# An Antibody Fv Against a Bacterial Carrier Domain

A surface that mixes exposed hydrocarbon with charged groups poses a double problem: a binder must cover the greasy parts without stripping water from charges it cannot compensate. This site, on a bacterial carrier domain-containing protein, was such a surface, largely helical and rich in acidic residues.

Target sequence: MKDSINGVTDLLFVRREPVQFMGNTAEQNMQRIVAYVQGASMIDPSQEIPLDRSLLEAGVFDSFGIVELITYIETEFDLAIPEEDLTREKMGSIRKMADYVSQKKAA

Starting antibody Fv: VH: QVQLKESGPGILQPSQTLSLTCSFSGFSPDLLVPIFSWIRQPSGKGLEWLAHIFDDDQKFYNPSLKSRLKISKDTSNNQVFLKITSVDTADTATYYCVQSPRDYWGQGTSVTVSS VL: DIVLTQSPGSLAVSLGQRATISCRASESVQKLKIDMLHWYQQKPGQPPKLLIYRASNRASGIPDRFSGSGSRTDFTLTINPVEADDVATYYCQQTSSYPVTFGAGTKLEIK

Structure prediction before any mutation:
Amino acid sequence: MKDSINGVTDLLFVRREPVQFMGNTAEQNMQRIVAYVQGASMIDPSQEIPLDRSLLEAGVFDSFGIVELITYIETEFDLAIPEEDLTREKMGSIRKMADYVSQKKAA
Amino acid sequence: QVQLKESGPGILQPSQTLSLTCSFSGFSPDLLVPIFSWIRQPSGKGLEWLAHIFDDDQKFYNPSLKSRLKISKDTSNNQVFLKITSVDTADTATYYCVQSPRDYWGQGTSVTVSS
Amino acid sequence: DIVLTQSPGSLAVSLGQRATISCRASESVQKLKIDMLHWYQQKPGQPPKLLIYRASNRASGIPDRFSGSGSRTDFTLTINPVEADDVATYYCQQTSSYPVTFGAGTKLEIK
Repeated sequence: MKDSINGVTDLLFVRREPVQFMGNTAEQNMQRIVAYVQGASMIDPSQEIPLDRSLLEAGVFDSFGIVELITYIETEFDLAIPEEDLTREKMGSIRKMADYVSQKKAA
Repeated sequence: QVQLKESGPGILQPSQTLSLTCSFSGFSPDLLVPIFSWIRQPSGKGLEWLAHIFDDDQKFYNPSLKSRLKISKDTSNNQVFLKITSVDTADTATYYCVQSPRDYWGQGTSVTVSS
Repeated sequence: DIVLTQSPGSLAVSLGQRATISCRASESVQKLKIDMLHWYQQKPGQPPKLLIYRASNRASGIPDRFSGSGSRTDFTLTINPVEADDVATYYCQQTSSYPVTFGAGTKLEIK
């Protein structure tokens, strides 16, 4: 019985694992984006979709496909992405997109 | 900030080919999907979209002028081009070059096709 | 082609009052349930300047007296209160389908 020194407020400390919660949320958002990309991409369904590379460089989408993916993200996650955030630094891979969404939904 | 500047012949005769150049300079943000567009406006009238080109060279044209339009780019010299063949007086307008999604507009270049 | 019909063609409004400009599309401008309808301001001798994107979102640096509303085919730009600097022509634009099209414009003047 070594959960905490007093244990009396262990619900408070369990609630304080935000890294695990944020990781799970980002993972869920990433899986939703991956599912869209799998369904919308023209590549072989057996090919793995890269999470950390540009989808344009990987040949998964052309430029128009990337525009459509951004539209999907705005709709799916109820976001209005400002024009200044449409950069390779912030949105240049599926993982960056998922992190962006998770950041914007965490208030 | 990125700056766009259009250049062209100013005055043409009917049946000639209009060649326009858009030069861009200054700080350009690391855009996810840069798009360059050509839009024209006859004096005292509305706006007409002509074409745009994506960074990966995918191109789209206004079908009302499609067979007369050619858009291209030279990324190494930071330039985008538009050609309009077989011009007539209806092609008299101010021509704008635009970068999206941040919607940076050039100041426009005036083109007159004299009768 | 999607035709955008703006009304009125011109509008005279007293300083401090509300101006309302309408844009009606010949068919829905929604793409994945997002209204691809944008508003531009153009002053004489200048290129157009983006005011509102995707029906209701103000572009960076645009004061909150400019607002957009509407959905699918019926859209409104509201300027409230109108200031002297707002004398311009206003255009709606759709990017839902090719070709990209603009409304014919609404000229705003001060009474």

Nothing was measured in a laboratory, and structures and outcomes alike were computed. Numbering is sequential along each chain. Binder residues are marked heavy or light, and unmarked residues belong to the target. Each trial was compared with the baseline, the best design up to that point.

## The acidic rim and the hydrophobic patch

Trial 1 combined heavy R102P + light N57W. The arginine had packed against E83 and E84, while the asparagine grazed A80. Predicted binding improved, and the pair entered the baseline. The proline only brushed E83, the tryptophan packed on A80, and the pose shifted, costing light R54 a hydrogen bond to the I81 backbone. Better cover of A80 or a stiffer loop may have helped, but the two could not be separated.

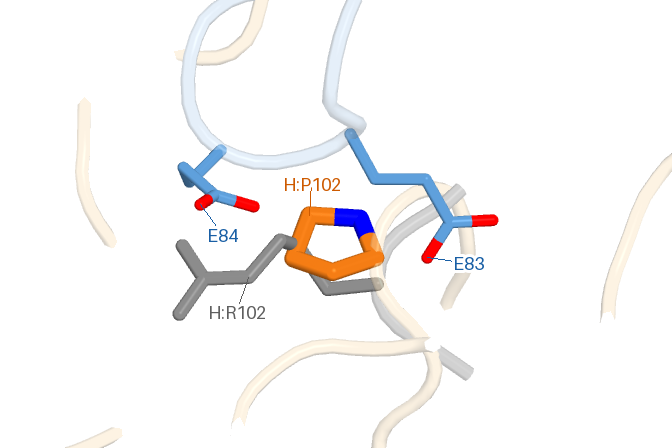
Heavy R102P beside E83 and E84, with the old side chain gray, the new one orange and target residues blue. Here and below, any dashes link polar atoms that lie close in one sampled model; only those that persist from model to model count as bonds in the text.

Trial 2 made heavy L32I + heavy F54Y. The leucine had lain against I66, I70, L86, T87 and M91, with a backbone hydrogen bond to L86, and the phenylalanine had rested on S63. The pair was computed to be strongly affinity-reducing. Isoleucine kept the bond and reached R88 but lost I66, while tyrosine added F64. Branching nearer the backbone may have fitted the hydrophobic patch poorly.

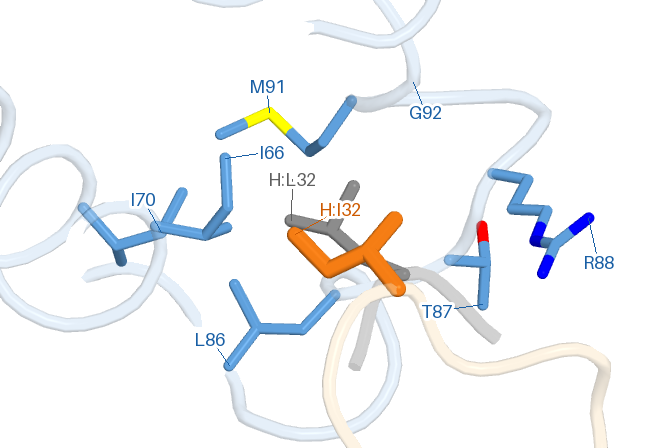
Heavy L32I among I66, I70, L86 and M91.

## CDR-H2 and the surface around S63

Trial 3 introduced heavy D56E + light Y53F. The aspartate had hydrogen-bonded to both the side chain and backbone of S63, and the tyrosine had packed on E83. With these mutations, affinity was expected to fall sharply. No reliable pose emerged, so the cause was uncertain, although an extra methylene could have carried the carboxylate past its partners.

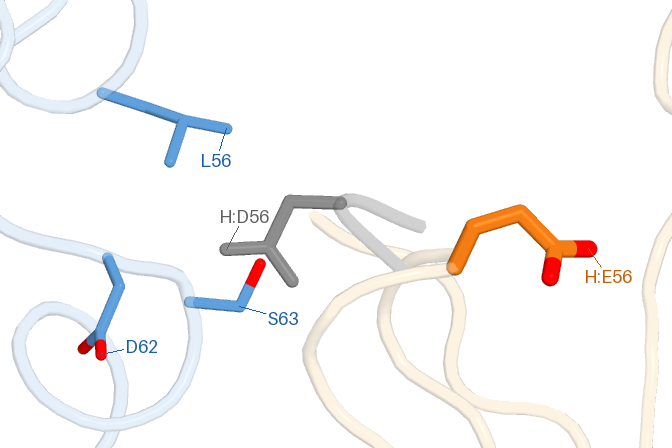
Heavy D56E laid onto the baseline pose near L56, D62 and S63.

Trial 4 paired heavy F54R + light L32S. The phenylalanine had touched S63, while the leucine packed on T71 and bonded through its backbone to T75. The variant was predicted to lose affinity. Arginine formed a salt bridge with D62 and packed on S63 and F64, but serine only grazed Y36 and E68. An exposed ion pair perhaps could not repay the lost light-chain contacts.

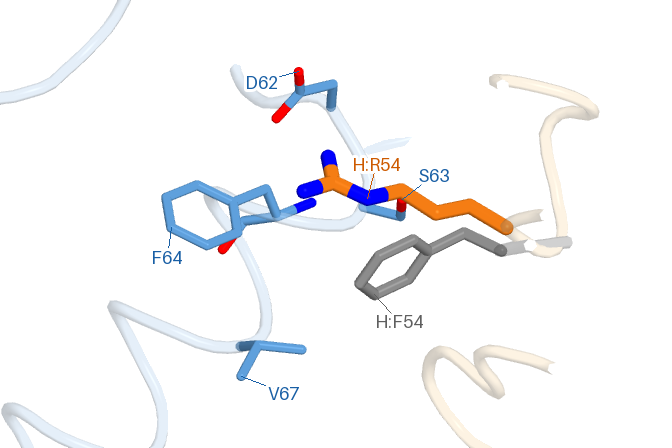
Heavy F54R beside D62, S63 and F64.

Trial 5 tested heavy F54N + light W57K, replacing the rings on S63 and A80. The calculation predicted weaker binding. Asparagine still met S63, but lysine found no steady partner, and packing was lost at heavy V33, heavy D56 and heavy P101. The two rings may have helped seat the wider interface.

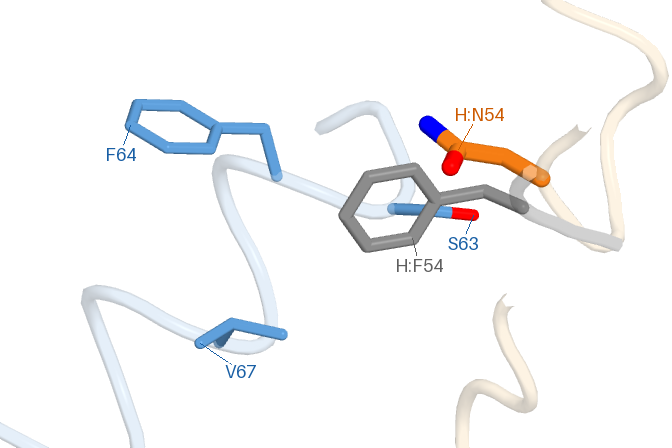
Heavy F54N near S63, F64 and V67.

## The stretch from E83 to M91

Trial 6 made heavy L32M + light S60E. The leucine had occupied the hydrophobic patch, and the serine had barely reached E84. The modelled effect was to weaken binding greatly. Methionine kept the backbone bond but lost packing on I66 and L86, and glutamate brought a like charge close to E84. Poorer fit and repulsion were both plausible causes.

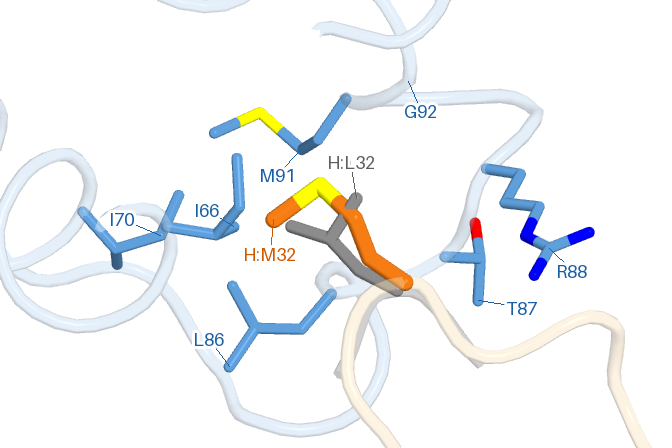
Heavy L32M among I66, I70, L86 and M91.

Trial 7 introduced heavy P102R + heavy D103K at two positions that had only skimmed E83. Predicted binding deteriorated greatly against the baseline. The restored arginine packed on E83, the lysine made no lasting contact, and heavy P101 lost its packing on E83. Neither cation formed a salt bridge, suggesting that opposite charge alone was insufficient here.

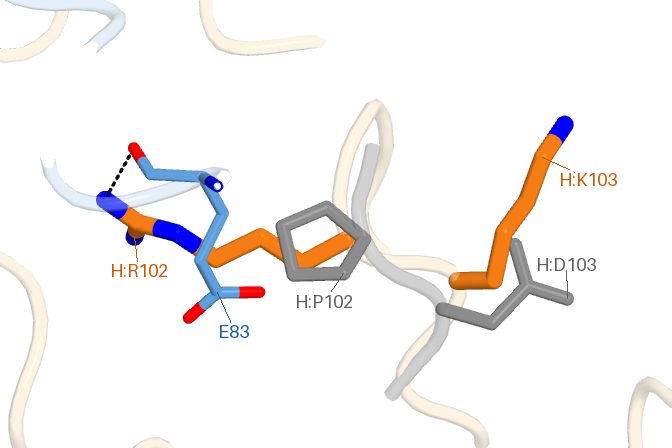
Heavy P102R + heavy D103K near E83, with the earlier binder laid onto the new pose.

Trial 8 combined heavy D30Y + light K31F. The aspartate had held R88 by a salt bridge, packing and a backbone hydrogen bond, while the lysine grazed F64 and T71. The pair was predicted to be severely affinity-reducing. The complex could not be placed with confidence, but tyrosine could not have supplied the charge that paired with R88.

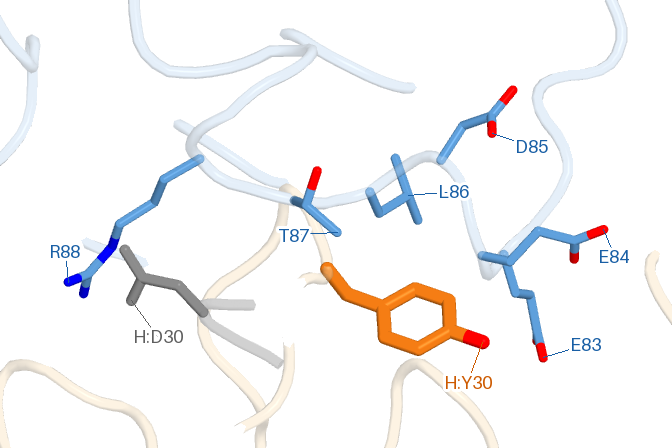
Heavy D30Y laid onto the baseline pose near L86, T87 and R88.

## Light-chain contacts and the heavy-chain loops

Trial 9 made light I34Q + light Y53H, whose original side chains had packed on E74 and E83, respectively. Affinity was expected to hold about steady, and the baseline stayed as it was. Glutamine packed on T71 and hydrogen-bonded to T75, light L32 gained Y72, and histidine had no consistent contact. Either gains offset losses or neither original side chain contributed much.

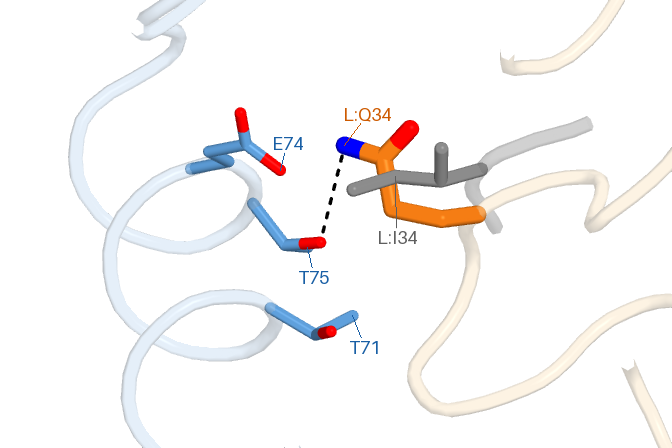
Light I34Q beside T71, E74 and T75.

Trial 10 paired heavy L31I + heavy D56A. The leucine's backbone had bonded to R88, and the aspartate had bonded to S63. This variant was modelled as losing affinity. Isoleucine merely brushed L86 and R88, and alanine barely met L56 and S63. The lost hydrogen bonds probably outweighed the contacts gained by heavy D30 and heavy L32.

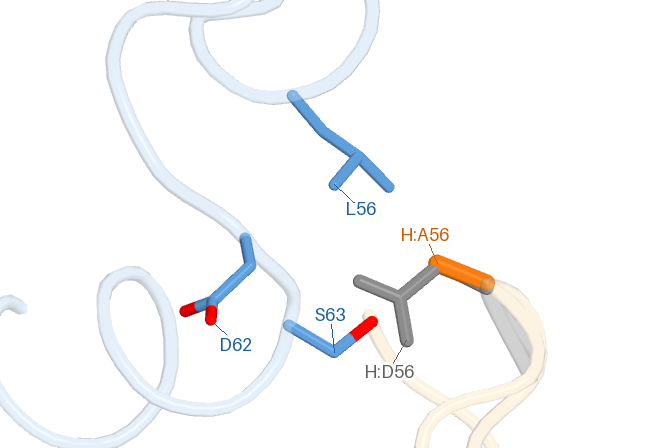
Heavy D56A near L56, D62 and S63.

Trial 11 tested heavy L31D + heavy P102I, changing the residue bonded to R88 and the proline at the edge of E83. The computation predicted much weaker binding. Aspartate lost that bond and formed no salt bridge with R88, while isoleucine packed on E83. Both replacements at heavy position 31 had now lost the same backbone bond, hinting that the side chain helped shape the loop.

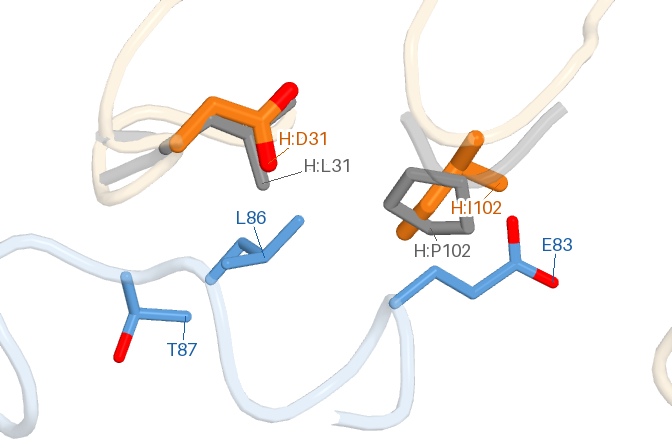
Heavy L31D + heavy P102I near E83, L86 and T87.

Trial 12 introduced heavy D30S + light R54P. The old residues had formed salt bridges with R88 and E74, respectively. The predicted effect was a large weakening of binding. No dependable pose was obtained. Removing both ion pairs was a likely cause, although proline might also have distorted CDR-L2.

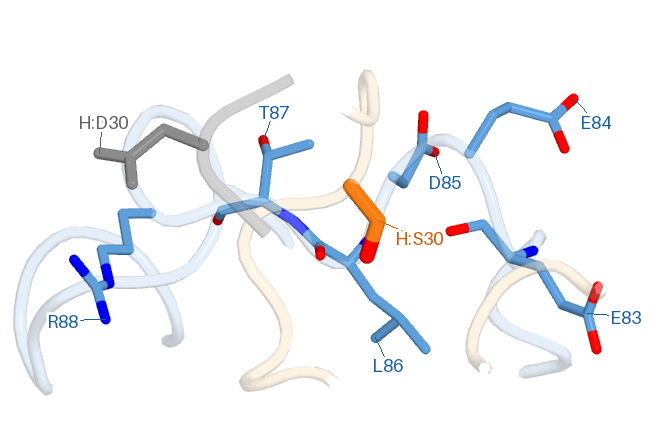
Heavy D30S laid onto the baseline pose near L86, T87 and R88.

Trial 13 made heavy L32K + light L32I. The heavy-chain leucine had covered the hydrophobic patch, and the light-chain one had contacted T71 and T75. Computed binding deteriorated sharply, and the pose was left unresolved. Placing a charge among nonpolar side chains would be costly, though the light-chain mutation may have contributed.

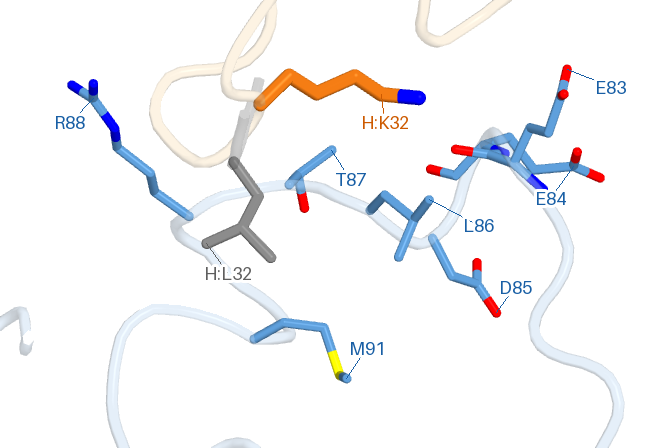
Heavy L32K laid onto the baseline pose near L86, T87 and M91.

Trial 14 combined heavy F54V + light W57H, again replacing the residues on S63 and A80. The pair was modelled as strongly affinity-reducing. Without a trustworthy pose, no new contacts could be assigned. Both side chains were smaller, which agreed with trial 5 in suggesting that at least one of the large rings mattered.

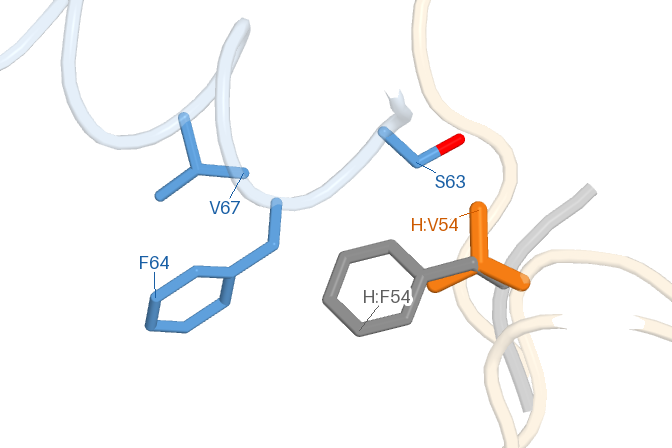
Heavy F54V laid onto the baseline pose near S63, F64 and V67.

Trial 15 paired heavy D30Y + light Y53W, altering the partners of R88 and E83. For a binder carrying both, affinity was expected to fall steeply. Tyrosine kept the backbone bond to R88 but neither the salt bridge nor the packing, and tryptophan only grazed I81. All three variants lacking heavy D30 had fared badly, which implicated the aspartate without isolating it.

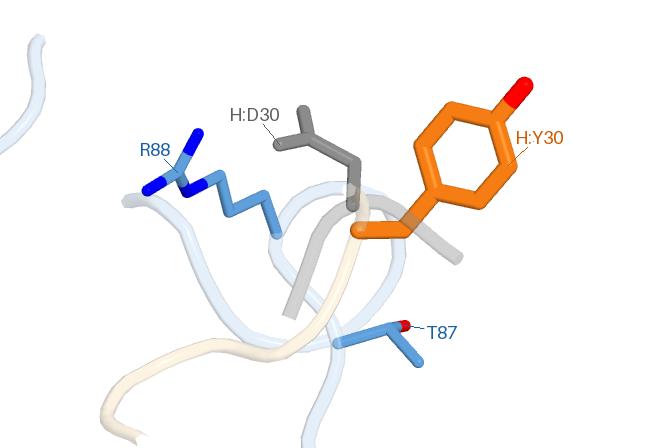
Heavy D30Y beside T87 and R88.

## The central surface and its borders

Trial 16 tested heavy V33Y + light I34A. The valine had packed on S63, I66 and V67, and the isoleucine on E74. The variant was predicted to gain affinity and became the baseline. Tyrosine gave up S63 but spanned I66, V67, I70 and L86, while alanine barely met T71 and T75. Heavy L32 added R88, light L32 added E68, and the heavy D103 backbone bonded to E83. Fuller cover of the hydrophobic patch was a plausible reason, though the smaller alanine may also have let the chains settle.

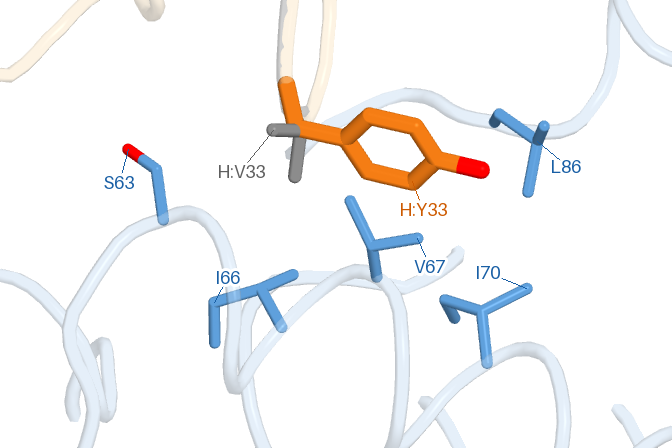
Heavy V33Y among S63, I66, V67, I70 and L86.

Trial 17 made heavy P101L + heavy D103G. The proline had packed on E83 and L86, and the aspartate had made the new backbone bond to E83. The calculation predicted far weaker binding and gave no convincing pose. Losing a proline while gaining a glycine may have left CDR-H3 too flexible to present those contacts.

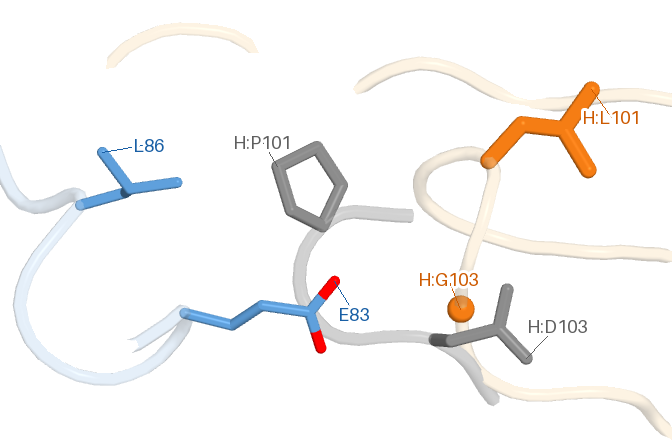
Heavy P101L + heavy D103G laid onto the baseline pose near E83 and L86.

Trial 18 introduced heavy D55Q + light Y53T. In this baseline, the aspartate had formed a salt bridge with R88, and the tyrosine had brushed I81, P82 and E83. The modelled effect was to strengthen binding, and both mutations were kept. Glutamine packed on L56, while threonine made no steady contact. These contacts did not readily explain the gain, although shedding a negative charge near an acidic target might have helped.

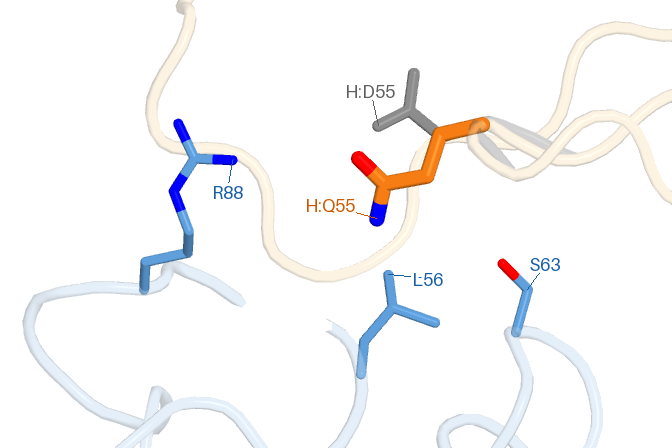
Heavy D55Q near L56, S63 and R88.

## The assembled interface

The best design came from trial 18 and carried heavy V33Y + heavy D55Q + heavy R102P + light I34A + light Y53T + light N57W. Its interface was confidently modelled, and its predicted binding was far better than that of the starting design.

Final sequence: VH: QVQLKESGPGILQPSQTLSLTCSFSGFSPDLLYPIFSWIRQPSGKGLEWLAHIFQDDQKFYNPSLKSRLKISKDTSNNQVFLKITSVDTADTATYYCVQSPPDYWGQGTSVTVSS VL: DIVLTQSPGSLAVSLGQRATISCRASESVQKLKADMLHWYQQKPGQPPKLLITRASWRASGIPDRFSGSGSRTDFTLTINPVEADDVATYYCQQTSSYPVTFGAGTKLEIK

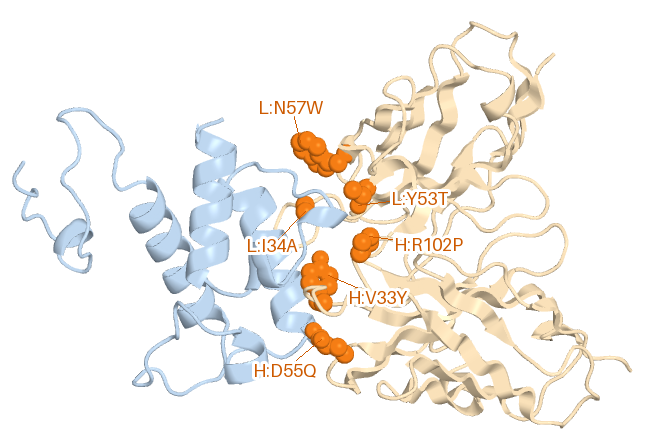
The whole final complex, with the target pale blue, the binder pale orange and side chains that differ from the start as orange spheres.

Because mutations always came in pairs, preferences at single positions remained inferences. At the center, the predictions favored leucine at heavy 32 and tyrosine at heavy 33, together covering I66, V67, I70, L86 and M91. Around them, they favored short aspartates at heavy 30, against R88, and heavy 56, bonded to S63, with leucine retained at heavy 31. The best design also held phenylalanine at heavy 54 over S63 and F64, neutral glutamine at heavy 55, and prolines at heavy 101 and 102. On the light chain, the favored residues were leucine at 32 against T71, arginine at 54 paired with E74, and tryptophan at 57 on A80, while light 34 and light 53 tolerated small side chains.

The predictions argued against reshaping or charging heavy L32, lengthening or trimming heavy D56, shrinking both rings at heavy 54 and light 57, loosening CDR-H3, and placing an acid beside E84. Adding charge merely to complement the target went unrewarded. Overall, they favored a closely fitted nonpolar center bordered by precisely placed polar contacts.